Student: The target is the tail fiber assembly protein from Enterobacterales.

Its sequence is: MMEFGYSKTTNAFYDMSRKDLFIEAGTWPGDVVEVEQNIADEFMQTPPSGKLRVSGDDGLPTWGDIPPPTYEQMEVVAGQQKTVLRGVADAEISWRQDAVDAGIATEEETAALSEWKKYRVLLMRVDTAKPVWPTPPGEQAS

The starting minibinder is: SYFIIFIPAFFEFLERTKDKRADKAFKLLKDKKARKVFQKAYKKYVKKYGKTANFDKLYEFFKENKEEIMKELLKVLESQ

Co-folded model of the target and the binder:
Amino acid sequence: MMEFGYSKTTNAFYDMSRKDLFIEAGTWPGDVVEVEQNIADEFMQTPPSGKLRVSGDDGLPTWGDIPPPTYEQMEVVAGQQKTVLRGVADAEISWRQDAVDAGIATEEETAALSEWKKYRVLLMRVDTAKPVWPTPPGEQAS
Amino acid sequence: SYFIIFIPAFFEFLERTKDKRADKAFKLLKDKKARKVFQKAYKKYVKKYGKTANFDKLYEFFKENKEEIMKELLKVLESQ
Repeated sequence: MMEFGYSKTTNAFYDMSRKDLFIEAGTWPGDVVEVEQNIADEFMQTPPSGKLRVSGDDGLPTWGDIPPPTYEQMEVVAGQQKTVLRGVADAEISWRQDAVDAGIATEEETAALSEWKKYRVLLMRVDTAKPVWPTPPGEQAS
Repeated sequence: SYFIIFIPAFFEFLERTKDKRADKAFKLLKDKKARKVFQKAYKKYVKKYGKTANFDKLYEFFKENKEEIMKELLKVLESQ
């Protein structure tokens, strides 16, 4: 008996000594195929650069190219990025506004405050379905 | 469904990292409370990466979240 089996359907390896536990739980696919140790060793490791594990036509694992993201995935990522960038802008504005309000802001802090406020407005206008990101203050093209 | 992929990927990750707690986690495979732990983790995964079966993203997620998932699973085991 081989140590591992592979399922084309789930694209996962299964410890063959635990087959009964998976069956009792209702999570043992009908297409599990026992694989030689060299197959398990190769395809359970971190994929080579630019690759991911996919199931082949023969029911065995292979290395495939990473597909481009879907629009749904891109929109989720863009929404998270917008939240992160908003948090940065809020922080940069908050302490500089405090310095202005306290009458101790430097000229540099006052100018940066204006730039961060403009940036935050542009950021909130970004459409996560078709994002065009504004450049944060202080970033220069290199 | 992606949930059916998520649980086997987690156990594969435990085997790959040789986590000694794997036997304890396997005892919970049928447990309804443990399934809710996995459902919660899966929702967090989807929120971060979208509904994808990309094994690199699953692996990245487990690298970041294994200890939280295991902590909650072990709490379920202790409550039995």

All structures and changes in binding here come from a model's predictions of each variant's interface, not from measurements.

The first step is K30Y in the binder. What does that swap do?

Tutor: K30 sits in a binder loop and rests against the target's E24 and A25. With tyrosine there, computed binding goes down. The variant has no reliable placement on the target, so I can only infer that a flexible, positive side chain suits the acidic E24 better than a ring does. The starting design remains the parent sequence, the one that further swaps build on.

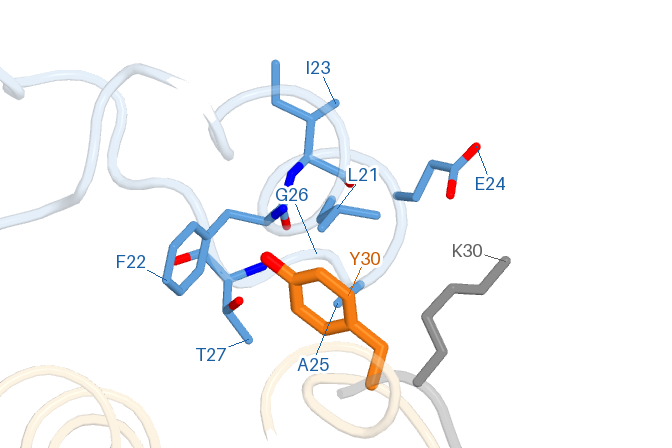
K30Y is overlaid on the parent's pose near target E24 and A25, with the old side chain gray, the new one orange and target residues blue. These views use one predicted model apiece and draw its polar contacts as dashes; some don't hold up in repeat predictions, and the text doesn't count them.

Student: What about D56Q, in the binder's fourth helix?

Tutor: D56 only grazes target P47, K51, L52 and I66. The predicted effect is positive, and D56Q joins the parent sequence. Glutamine just brushes P47, while binder E15 gains contact with target D15 and binder L29 loses target A25. These contacts don't readily explain the gain, though shedding an unpaired negative charge may help.

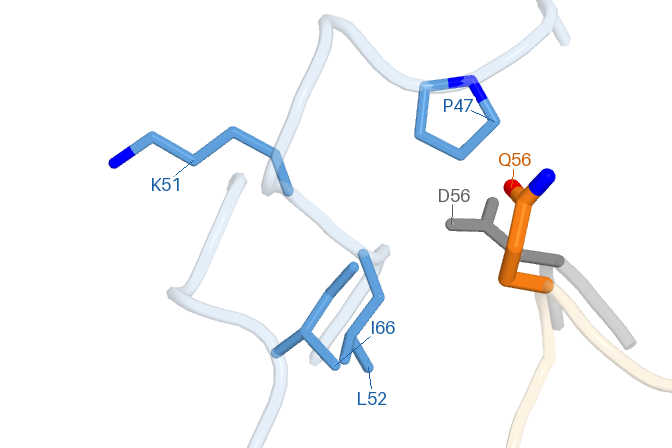
D56Q is shown with target P47, K51, L52 and I66.

Student: How does K30W fare?

Tutor: In the current parent, K30 lies against target E24 and A25 and also forms a salt bridge with E24. Computed binding drops sharply, and no dependable complex emerges. Like tyrosine, tryptophan trades the positive charge for a bulky ring, which probably costs that pairing. K30 stays.

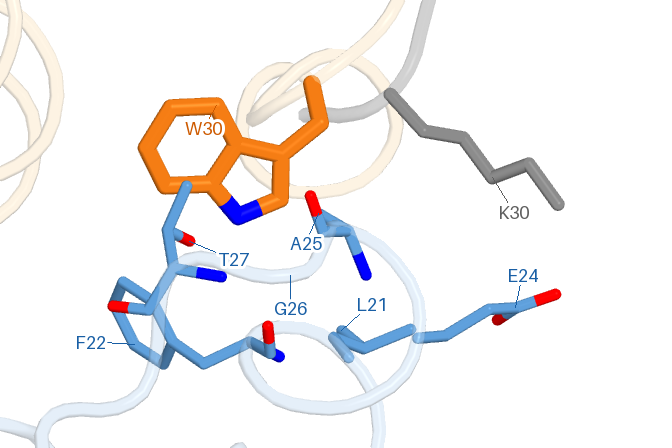
K30W is overlaid on the parent's pose near target E24 and A25.

Student: And E12I, in the first helix?

Tutor: Binder E12 lies against target F13, hydrogen bonds to its backbone and makes a salt bridge with target R53. The predicted effect is strongly negative. The model cannot place this variant with confidence, plausibly because isoleucine can supply neither polar interaction.

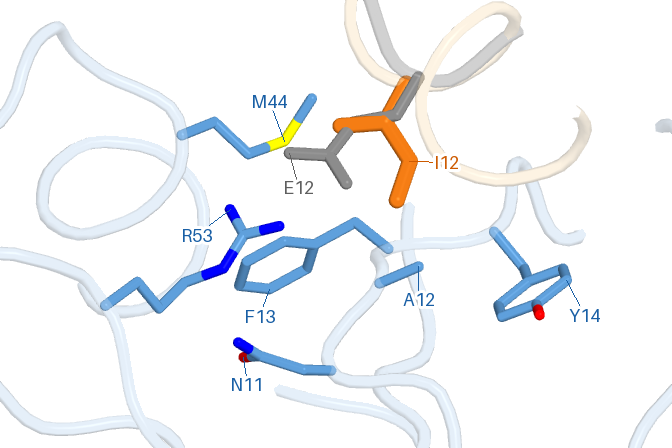
E12I is overlaid on the parent's pose near target F13, M44 and R53.

Student: What happens with L29K?

Tutor: L29, in the binder's second helix, nestles against target L21 and F22. Lysine sends computed binding far down and leaves the binder's position uncertain. The likely cost is putting a charge, which prefers water, against a hydrophobic patch.

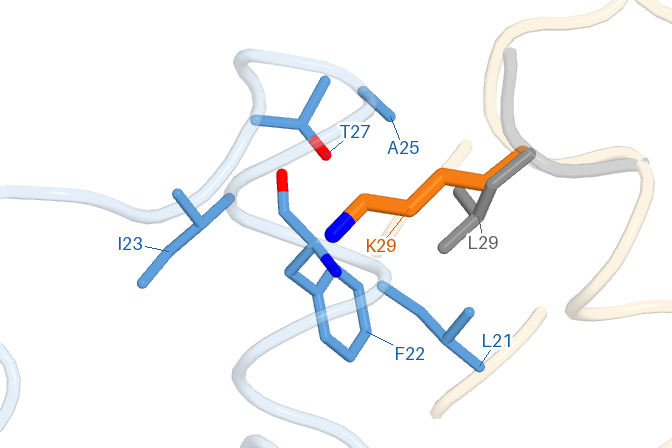
L29K is overlaid on the parent's pose near target L21 and F22.

Student: What does E12V do?

Tutor: It replaces the glutamate that links the target's F13 backbone and R53. Here too the predicted effect is strongly negative, with no trustworthy pose. Valine is short and nonpolar, and its branching near the backbone suits helices poorly, so both the interface and the helix may suffer.

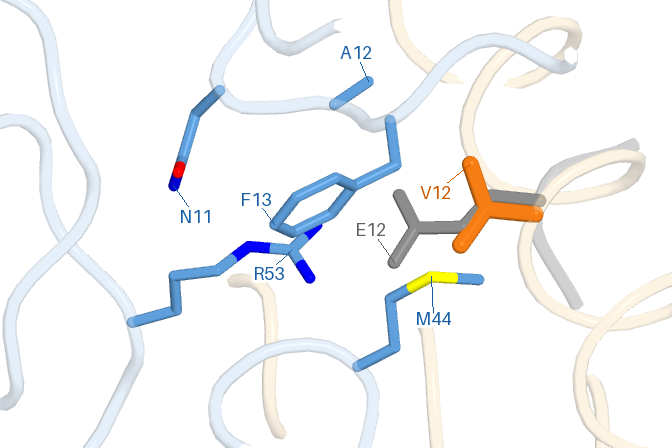
E12V is overlaid on the parent's pose near target F13 and R53.

Student: The next step is D23N. How does it compare?

Tutor: D23, in the binder's second helix, forms a salt bridge with target R18. Computed binding falls steeply, and the model settles on no clear arrangement. Asparagine is nearly the same size and shape as aspartate but neutral, which suggests that the charge is what matters.

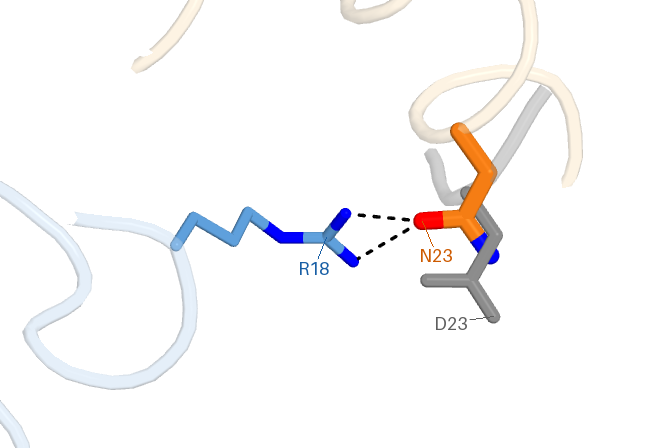
D23N is shown with target R18.

Student: And D23I?

Tutor: This replaces the same partner of target R18. The swap has a large negative predicted effect, again without a reliable complex. Isoleucine offers the arginine neither a charge nor a side-chain hydrogen bond, consistent with a need for the salt bridge.

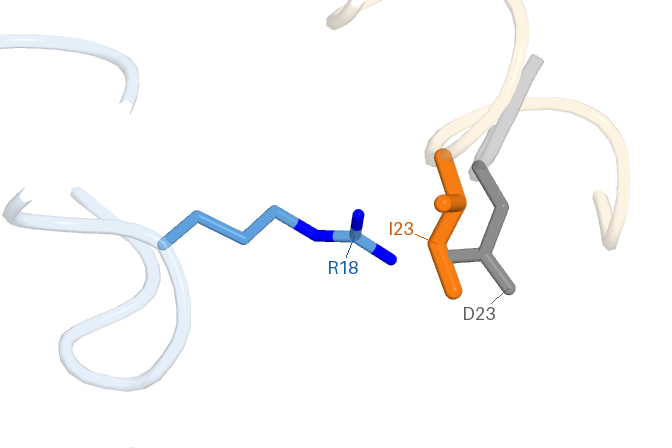
D23I is overlaid on the parent's pose beside target R18.

Student: What about D23E?

Tutor: The parent still has aspartate paired with target R18. With glutamate, computed binding goes down, though less than with the neutral residues. The salt bridge survives, binder L29 regains target A25, and binder I5 loses a contact with target T10. Charge seems to be only part of the requirement, since the extra carbon may shift how the binder sits. D23 is kept.

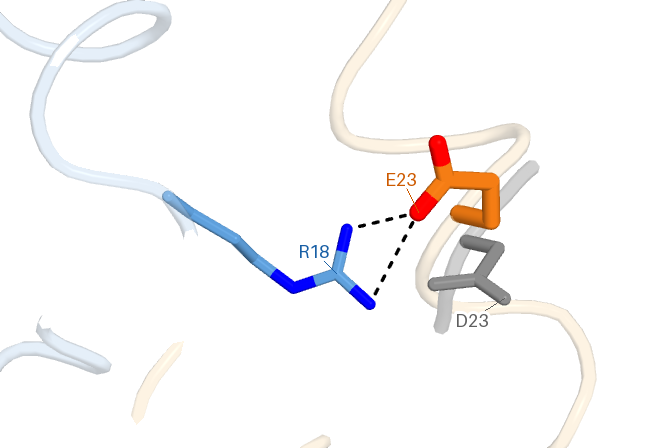
D23E is shown with target R18.

Student: How does F26Y turn out?

Tutor: F26, on the binder's second helix, lies against target R18, L21 and F22. Computed binding goes up a great deal, so the parent sequence now carries F26Y along with D56Q. Tyrosine touches the same residues, and the contacts alone don't account for the gain. Its hydroxyl may suit the polar edge of the patch near R18 while the ring preserves the packing.

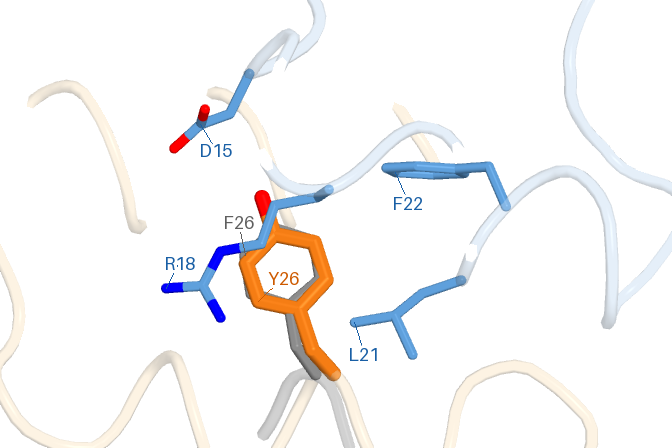
F26Y is shown with target D15, R18, L21 and F22.

Student: What does Y26W do from there?

Tutor: Y26 covers that same patch of target R18, L21 and F22. The predicted effect is strongly negative, and the binder has no convincing placement. Tryptophan's double ring is probably too large or the wrong shape for a site that accepts a single ring. Y26 stays.

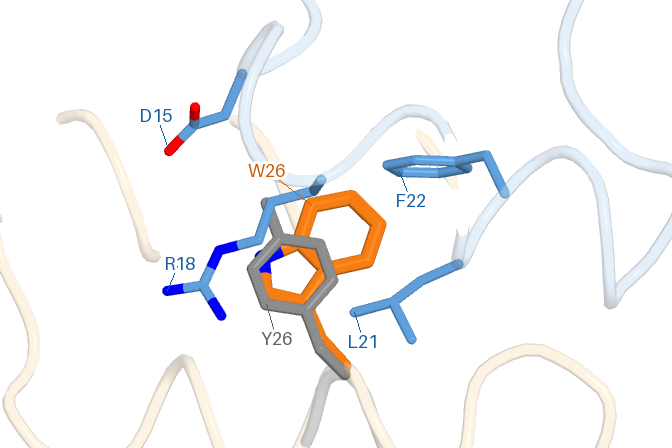
Y26W is overlaid on the parent's pose near target R18, L21 and F22.

Student: And P8D, in the binder's first helix?

Tutor: P8 rests on target T10 and Y14 in this parent. Down goes computed binding, by a wide margin, with no dependable pose to inspect. Proline's nonpolar ring often sits well against aromatic side chains such as Y14, and a charged aspartate is likely a poor substitute.

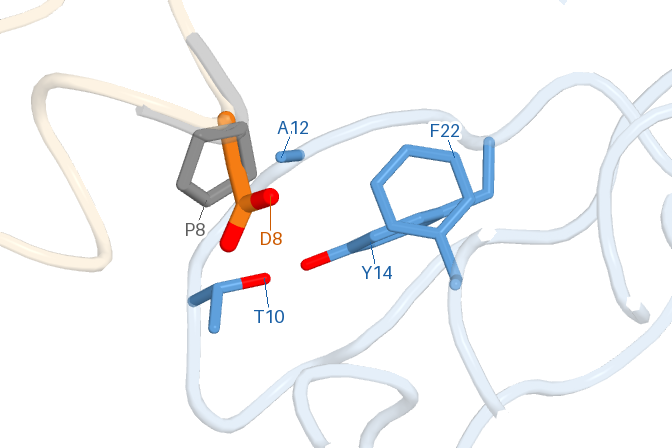
P8D is overlaid on the parent's pose near target T10 and Y14.

Student: What comes of E12L?

Tutor: Binder E12 still holds the target's F13 backbone and R53. Leucine brings a large fall in computed binding and leaves the complex unresolved. Because leucine is comfortable in helices, the common problem with all three hydrophobic replacements is probably the loss of glutamate's polar contacts.

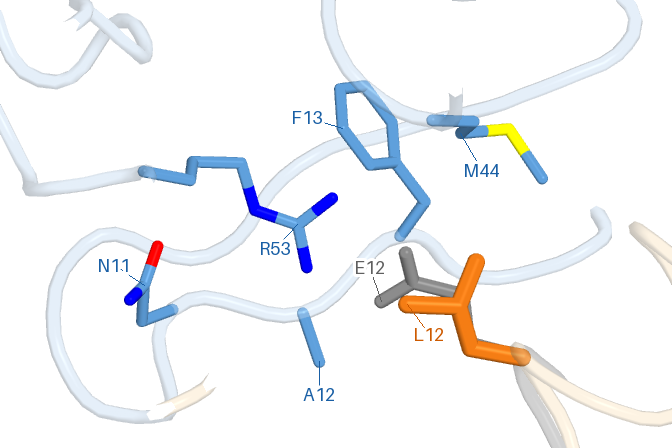
E12L is overlaid on the parent's pose near target F13, M44 and R53.

Student: How about L29F?

Tutor: Binder L29 touches target L21 and F22. The predicted effect is negative, and large. Phenylalanine keeps both partners and adds target A25, so lost contacts are not the explanation. The rigid ring may simply fit less well than leucine, which stays. Touching more of the target need not mean a better fit.

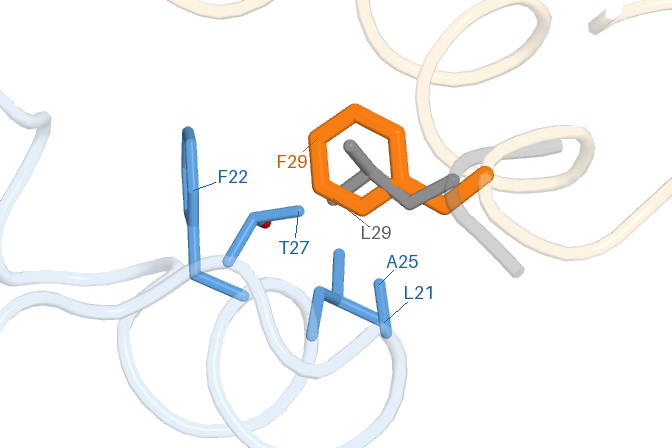
L29F is shown with target L21, F22, A25 and T27.

Student: What happens with Q56N?

Tutor: Binder Q56 now makes only glancing contact with target K51. Computed binding goes up, and N56 enters the parent sequence. Asparagine hydrogen bonds to the backbone of target K51 and lies against target L52. Elsewhere, the binder's own K51 gains a backbone hydrogen bond to target E72, and binder N54 meets target L52. Binder I5 loses target T10, and binder K47 loses a backbone hydrogen bond to target Q80.

A short, neutral amide seems to fit best here. It has aspartate's reach without the charge, and it can donate a hydrogen bond.

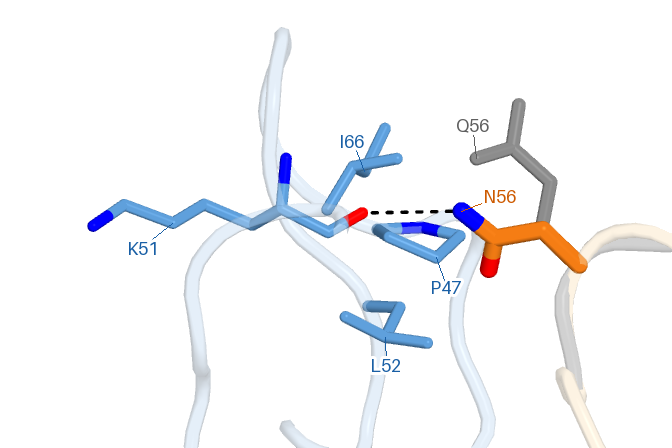
Q56N is shown with target P47, K51, L52 and I66.

Student: What does E15I do?

Tutor: E15, in the binder's first helix, touches target F4 and D15, which puts two negative charges close together. Computed binding is essentially unchanged. Isoleucine keeps the F4 contact and drops D15, while binder I5 and P8 both gain target T10. The repulsion may be mild, or its relief may be offset by the lost packing. The parent keeps E15.

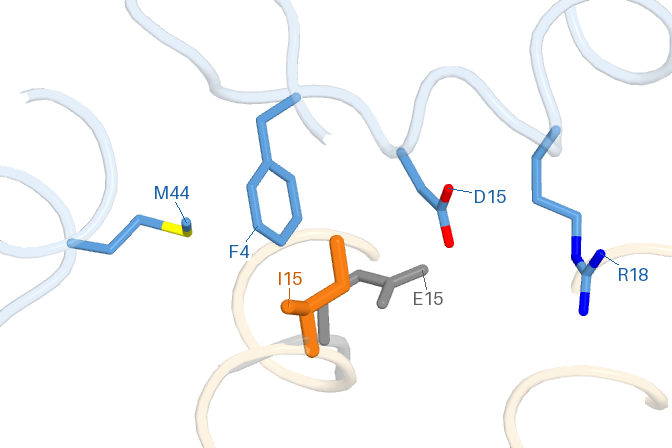
E15I is shown with target F4, D15, R18 and M44.

Student: And F55P?

Tutor: F55, in the binder's fourth helix, leans on target R53. The predicted effect is about neutral. Proline touches both L52 and R53 of the target. It is probably tolerated because this position begins the helix, where proline is least disruptive. The swap is not carried forward.

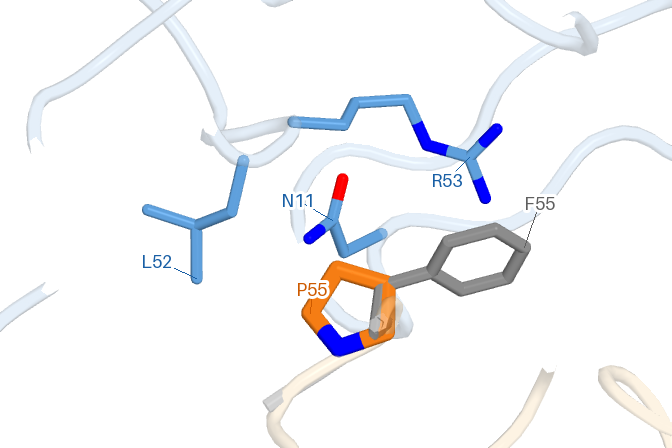
F55P is shown with target N11, L52 and R53.

Student: How does R16K fare?

Tutor: R16, in the binder's first helix, lies against target M44 and hydrogen bonds to its backbone and to target T46. Computed binding stays about level. Lysine only skims M44, Q45 and T46, binder K51 loses its bond to target E72, and binder I5 gains target T10. The contacts don't explain why so little changes, though arginine's hydrogen bonds may add little over those it could make with water. R16 is retained.

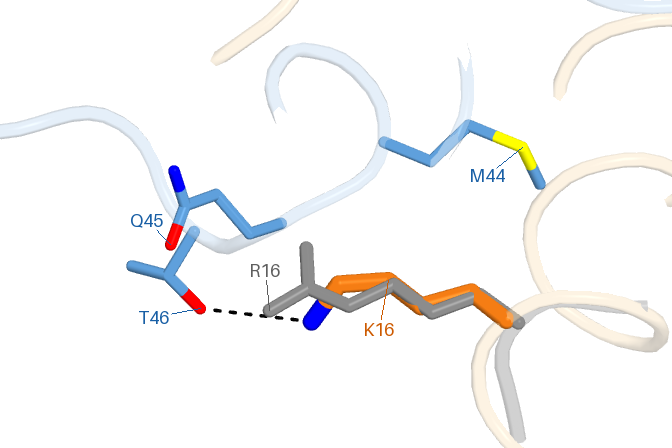
R16K is shown with target M44, Q45 and T46.

Student: Which design comes out best overall?

Tutor: The one with F26Y and D56N, the latter reached by way of glutamine. Its computed binding is far above that of the starting design, and its interface is predicted with confidence.

Its sequence is: SYFIIFIPAFFEFLERTKDKRADKAYKLLKDKKARKVFQKAYKKYVKKYGKTANFNKLYEFFKENKEEIMKELLKVLESQ

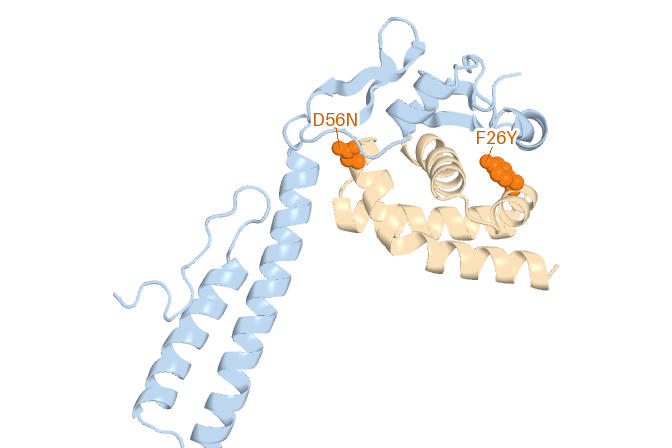
The whole final complex is shown with the target pale blue, the binder pale orange and the changed side chains, Y26 and N56, as orange spheres.

Student: So what does this target want from a binder?

Tutor: The predictions favor well-placed charges around a closely fitted hydrophobic patch. On the binder, that means glutamate at 12 for the target's F13 backbone and R53, aspartate at 23 for target R18, and lysine at 30 for target E24. Over target L21 and F22, they prefer tyrosine at 26 and leucine at 29. They also favor proline at 8 against target Y14, and asparagine at 56 against the target's K51 backbone and L52. Binder positions 15, 16 and 55 look more forgiving, though each is tested with only one swap.

What they advise against is making 12 hydrophobic, neutralizing or lengthening 23, putting aspartate at 8 or lysine at 29, and adding bulk with tryptophan at 26 or aromatic rings at 29 and 30.